User: What surface does this binder cover on its target, a DUF596 domain-containing protein from Betaproteobacteria?

Target: MKIDHIEDILRCSFGLWISGLFSAISGWNSGITFQEQREAFFGLLEQLLNEGKIKFCPPNEFWREGYDVWDADADTILEYLRSRWPIGASSEKDVSLTNYFYDMPAILWVAPDGTLHGS

Starting binder: MEKTLLKKQKKFGKKYVKTKFGLFSLAKAARRDIYLQDEFAGLSEEEIDELIKEVVEEVAEANGLDDNLDELLEEIFEFLKN

Folding the sequences together gives this model.
Amino acid sequence: MKIDHIEDILRCSFGLWISGLFSAISGWNSGITFQEQREAFFGLLEQLLNEGKIKFCPPNEFWREGYDVWDADADTILEYLRSRWPIGASSEKDVSLTNYFYDMPAILWVAPDGTLHGS
Amino acid sequence: MEKTLLKKQKKFGKKYVKTKFGLFSLAKAARRDIYLQDEFAGLSEEEIDELIKEVVEEVAEANGLDDNLDELLEEIFEFLKN
């Protein structure tokens, strides 16, 4: 599925938590269904991972100074995220989806100079 | 009982927020999610701001990001106006 305004979506989302990216997709593409938004979300994550514009912290990490970067290919990261998507979520108001975004590993944004920007 | 959403926000923030910039990101996400959930629909803007402040303060204190926090909170809430 194609979505419009990818550059605006990324500009609005840079340096923010992953749920902001999810919301920006629908914010810039009115009329999109929740299912289309979800597929666009994962498609965009795949694109950004493959282009080296984002990374993720490893799952199940404890707090430490600085960020660990999950050393896995894009397909592994995406499978982890997809497999934990809440069954039956049908809108952004679903509490299960909110909990999902707070339970998943943190997204790390790669600036043009190569520095990582996380939460 | 503390609301489940705020517990999740605080837990995530304590785990991942490493910088003062991260507190801005935390505040924006917290605001988004509070406005999305029906259980908060009756709150005034001021009441919602107090919930956001509670989340940010607890994470800042836990992670040692609380130097000049009152000034930082003013900056954060100015950021949230847009």

Expert: It covers a patch of loops and short helices that includes the target's L16, W17, T98 and Y102, with charged residues such as E61, E92, K93 and D103 around it. The binder uses its first two helices and the loops following them. Everything said here about structures and binding is computed, not measured.

User: The first step is K8H. The binder's K8 lies against target N99 and Y102 and forms a salt bridge with D103. What happens?

Expert: Predicted affinity falls sharply, and the binder has no reliable placement. Histidine is shorter and mostly neutral, so it probably cannot replace lysine's reach and charge.

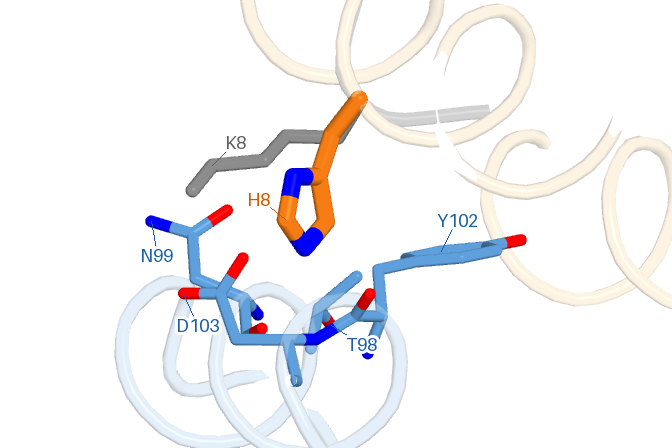
K8H overlaid on the earlier pose near target N99, Y102 and D103, with the old side chain gray, the new one orange and the target's residues blue. Here and below, any dashes link polar atoms that lie close in one sampled model; a bond that most other predictions lack is treated as absent in the text.

User: What about L5Y? This first-helix leucine only grazes target T98 and Y102.

Expert: The change is computed to be strongly unfavorable, leaving the pose uncertain. A bulky ring may not fit, though such light contacts explain little.

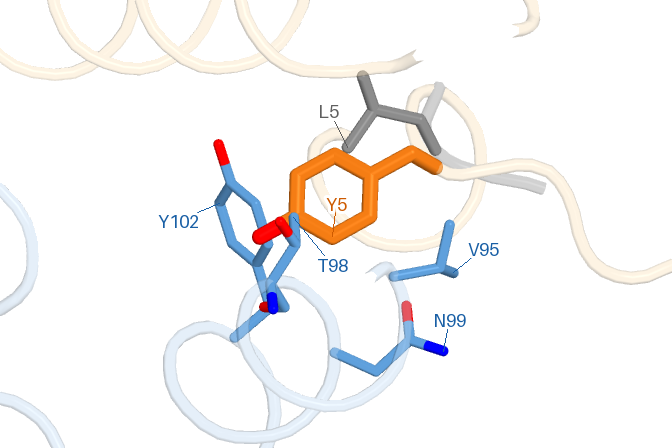
L5Y overlaid on the earlier pose near target T98 and Y102.

User: In the second helix, L26 rests on target W17. How does L26I fare?

Expert: It is predicted to weaken binding greatly, and no dependable pose emerges. Isoleucine branches next to the backbone, which may disturb the helix or its packing.

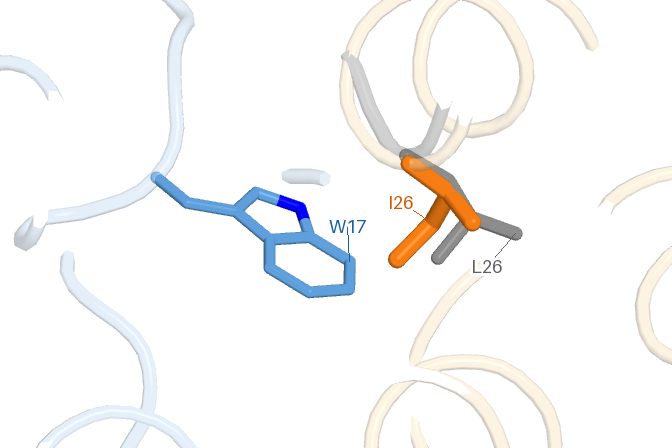
L26I overlaid on the earlier pose beside target W17.

User: L36 ends that helix, brushing target E92 and K93. What does L36A do?

Expert: Predicted affinity hardly moves, and the start remains the running best. Alanine still brushes K93, while binder R32 trades its bonds to target S23 and E92 for one to S19, and binder Q37 loses its hydrogen bond to target T98. The leucine seems to contribute little here.

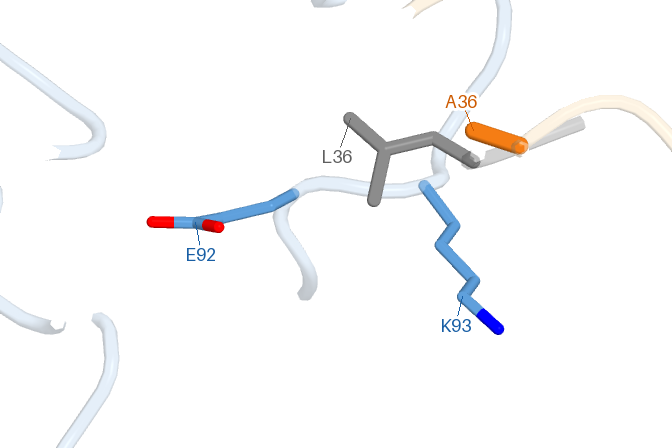
L36A beside target E92 and K93.

User: Next is D33Y. The aspartate touches target T98 and Y102 and hydrogen-bonds to the latter.

Expert: This is computed to be unfavorable, with an uncertain pose. A large ring probably cannot reproduce the short carboxylate's hydrogen bond.

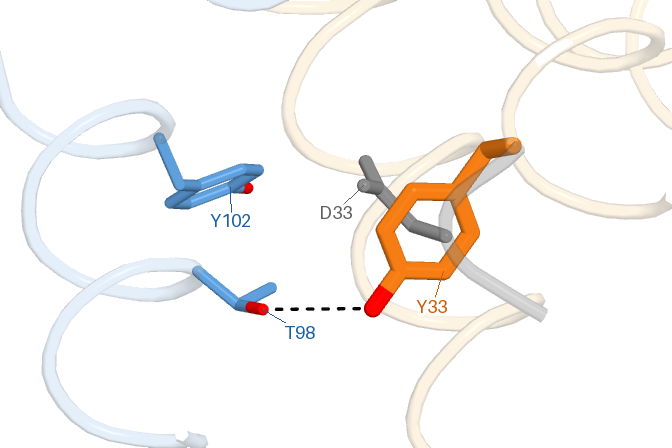
D33Y beside target T98 and Y102.

User: And R32H? The arginine lies along target S19 and S23, with a hydrogen bond to S23 and a salt bridge to E92.

Expert: Predicted binding is about the same, so the change is not kept. Histidine retains the bond to S23, suggesting that the salt bridge is dispensable.

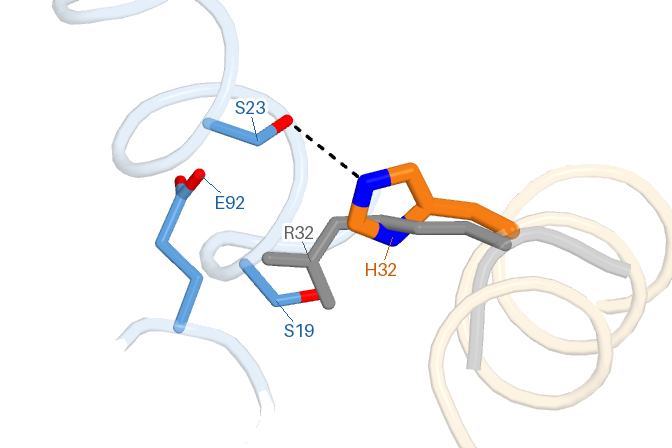
R32H near target S19, S23 and E92.

User: D33E lengthens the acid that bonds to target Y102. What follows?

Expert: Predicted affinity falls, and the binder's position becomes doubtful. The extra carbon may misalign the carboxylate in this setting.

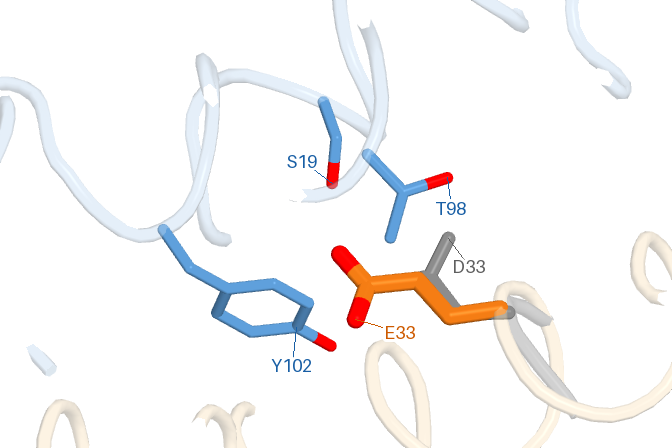
D33E overlaid on the earlier pose near target S19, T98 and Y102.

User: What if R32F replaces the arginine that contacts target S19, S23 and E92?

Expert: That is predicted to weaken binding, without a trustworthy pose. Arginine and histidine can both hydrogen-bond to this polar patch and phenylalanine cannot, which may be the difference.

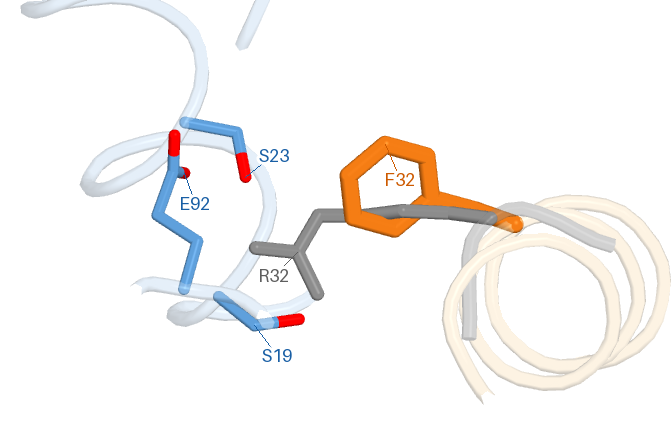
R32F near target S19, S23 and E92.

User: How about L26F, at the leucine against target W17?

Expert: The change is computed to be roughly neutral and is left behind. Phenylalanine makes no lasting target contact, and binder K18 and K28 lose their packing on target W63 and L16, respectively. Direct contact from position 26 thus looks optional, so isoleucine's problem may be its shape.

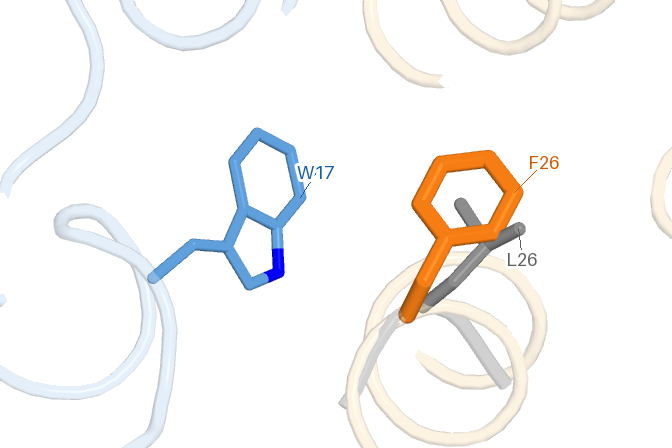
L26F beside target W17.

User: In the first helix, F12 sits against target W17, Y102 and A106. What comes of F12R?

Expert: Predicted affinity rises, making this the running best. Arginine still packs against W17 and Y102 and adds hydrogen bonds to the target backbone at Y102 and M104, while binder S25 gains one to target S119. Its long stem probably stands in for the ring as its tip reaches backbone oxygens.

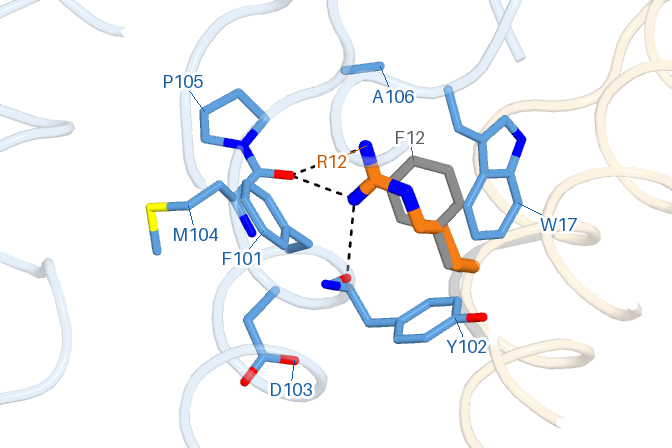
F12R among target W17, Y102, M104 and A106.

User: With R12 in place, the next step is K14W. The binder's K14 hydrogen-bonds through its backbone to target W63.

Expert: It is computed to be highly unfavorable, and the pose is unresolved. Tryptophan could make the same backbone bond, so that contact does not explain the result.

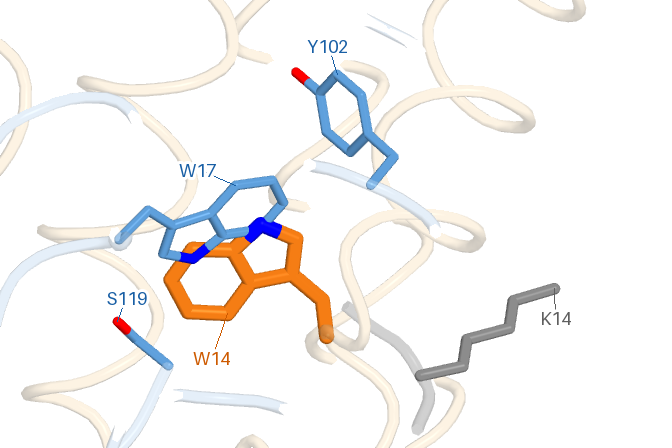
K14W overlaid on the earlier pose, with target W17, Y102 and S119.

User: What about Y16F with L36V? Y16 lies on target C57, P105 and A106, its backbone bonding to Y67, while L36 skims target E92 and K93.

Expert: Together they are predicted to weaken binding severely, with no settled placement. The lost hydroxyl or valine's poor fit to helices could matter, but their effects cannot be separated.

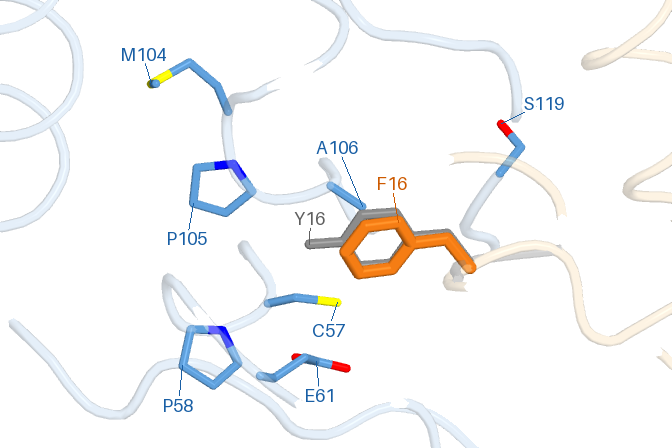
Y16F overlaid on the earlier pose near target C57, P105 and A106.

User: Then come R12E and K15M. R12 packs on target W17 and Y102 and bonds to the backbone at Y102 and M104; K15 lightly touches target E61 and W63.

Expert: Predicted affinity drops steeply, and the pose is unreliable. Glutamate cannot donate arginine's hydrogen bonds, a plausible cause, although methionine also removes a positive charge near E61.

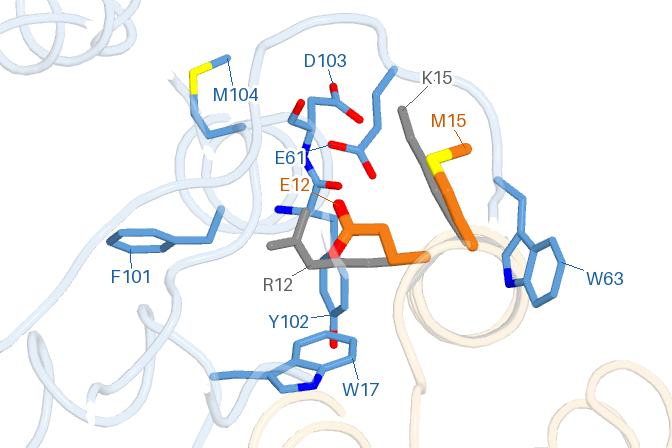
R12E and K15M overlaid on the earlier pose near target W17, E61, Y102 and M104.

User: And K18M with L36H? K18, in the loop between the helices, bonds to target R64's backbone and lies along G66 and Y67. L36 is just within reach of target E92 and K93.

Expert: The pair is computed to be very unfavorable, giving no clear pose. Methionine lacks lysine's hydrogen-bonding tip, but the histidine may share the blame.

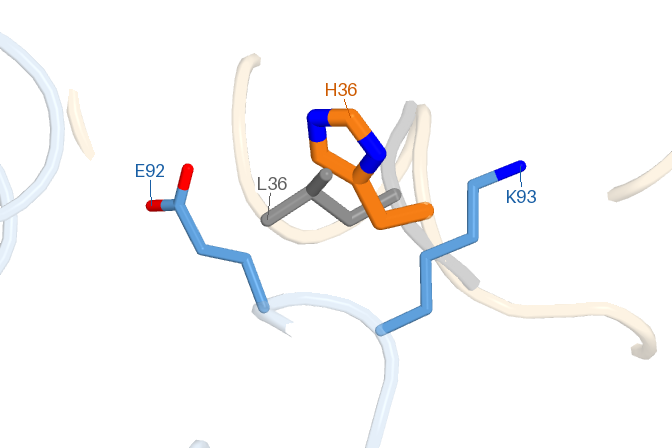
L36H overlaid on the earlier pose beside target E92 and K93.

User: What of Y16I with L26I, replacing side chains that meet target C57, P105 and A106, and target W17, respectively?

Expert: Predicted binding is far weaker, with the placement in doubt. L26I alone had a similar effect earlier, so this says little about Y16I.

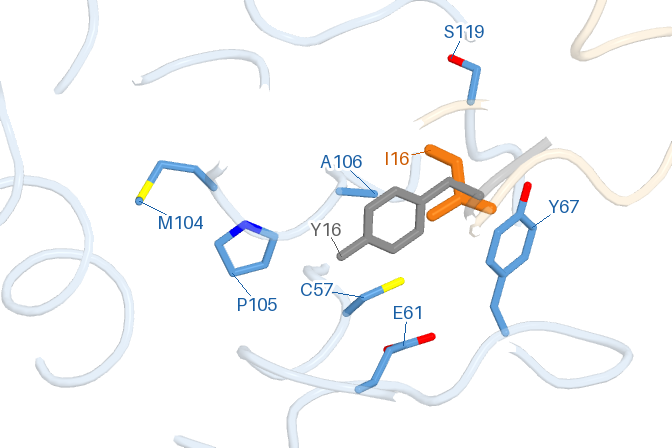
Y16I overlaid on the earlier pose near target C57, P105 and A106.

User: How does D33E do now that R12 is present? D33 still touches and hydrogen-bonds to target Y102.

Expert: Predicted affinity falls a long way, again without a credible pose. The longer acid still seems a poor substitute in these surroundings.

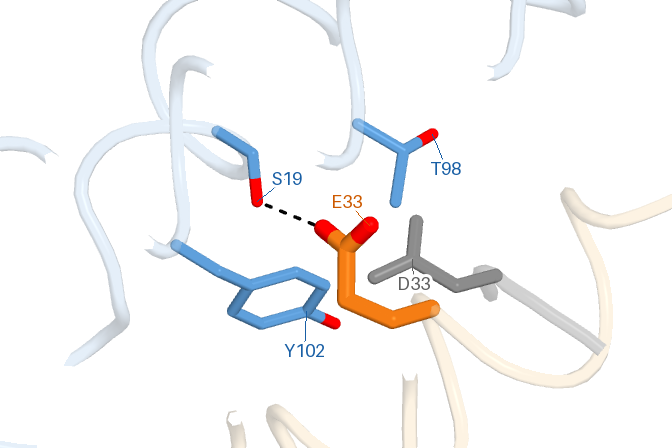
D33E near target S19, T98 and Y102.

User: In the second helix, S25 touches target L16 and hydrogen-bonds to S119 and the backbone of W17. What does S25A do?

Expert: It is predicted to strengthen binding and joins R12 in the running best. Alanine keeps the L16 contact without those bonds, and binder K8 loses its salt bridge to target D103. Alanine's preference for helices and its nonpolar fit against leucine may outweigh the losses. It also appears that K8 offers more than that bridge.

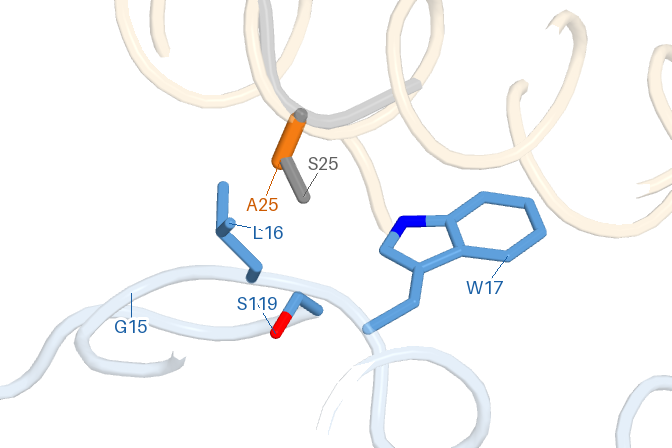
S25A near target L16, W17 and S119.

User: From there, K18N shortens the lysine that reaches target R64, G66 and Y67. With what result?

Expert: The change is computed to be markedly unfavorable. The binder shifts, asparagine holds no stable target contact, and hydrogen bonds vanish from binder K15 to target E61's backbone and from binder Q37 to target T98. Asparagine is probably too short to hold this target loop.

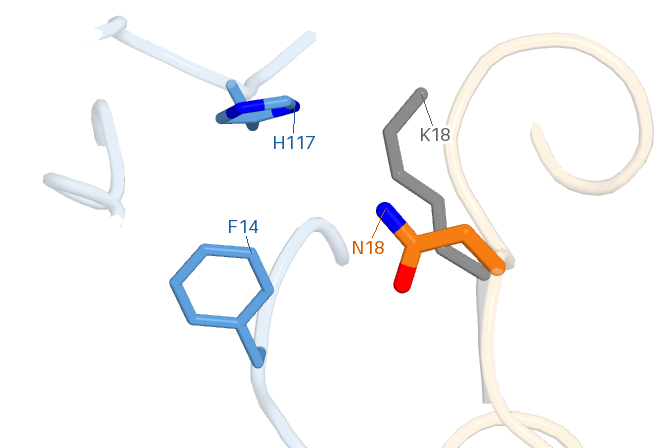
K18N with the old binder overlaid on the new pose, near target F14 and H117.

User: What about A29E with D33E? A29 rests on target W17, and D33 touches and bonds to target Y102.

Expert: Predicted affinity rises, and both changes enter the running best. E29 packs against W17 and Y102 and hydrogen-bonds to target S19 and Y102, while E33 touches and bonds to target T98. Binder L36, Q37 and D38 gain contacts with target K93, though binder L5, Y16 and F21 lose packing on target Y102, P105 and G15, respectively.

E29 may take over the Y102 bond and free E33 for T98, which would fit D33E's earlier results. However, A29E is never tried alone, and A25 is also new since those steps.

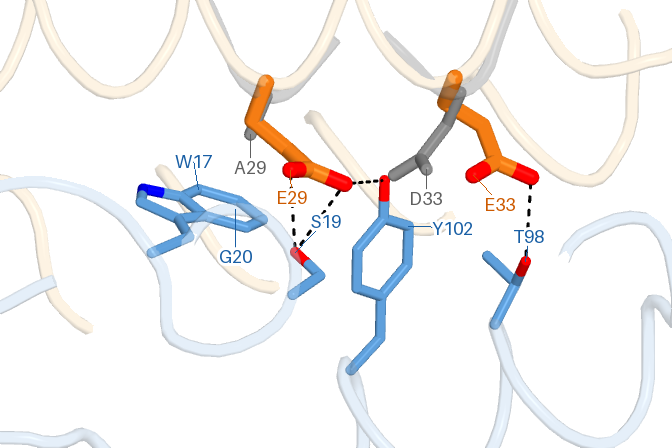
A29E and D33E among target W17, S19, T98 and Y102.

User: Which design is best overall?

Expert: The one carrying F12R, S25A, A29E and D33E. Its interface is confidently modelled, and its predicted binding is far stronger than the start's.

Final binder: MEKTLLKKQKKRGKKYVKTKFGLFALAKEARREIYLQDEFAGLSEEEIDELIKEVVEEVAEANGLDDNLDELLEEIFEFLKN

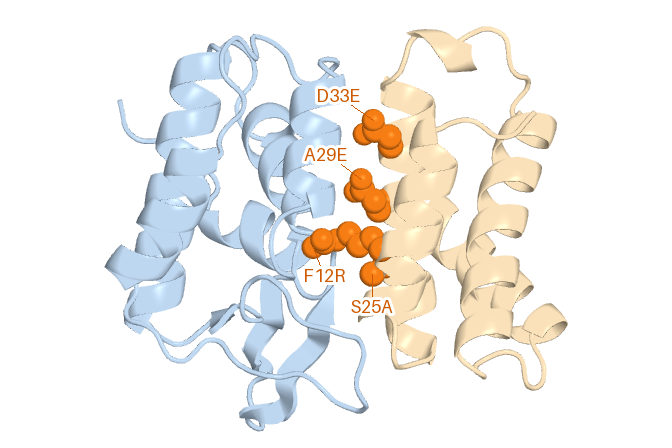
The final complex, with the target pale blue, the binder pale orange and the side chains that differ from the start as orange spheres.

User: So what does this target want from a binder?

Expert: The predictions favor side chains that both pack and hydrogen-bond around the target's W17 and Y102: arginine at binder position 12, and glutamate at 29 paired with glutamate at 33, which reaches target T98. They favor a small alanine at 25 against target L16, long lysines at 8 and 18, and a hydrogen-bonding residue at 32 facing target S23. Binder Q9 and Y16 also contribute contacts, but neither is changed on its own.

They disfavor bulky aromatics at binder positions 5, 14 and 33, phenylalanine at 32, isoleucine at 26, histidine at 8, asparagine at 18, and D33E as a lone change. Across the interface, reach and fit to neighboring residues appear to matter more than keeping every salt bridge or hydrogen bond.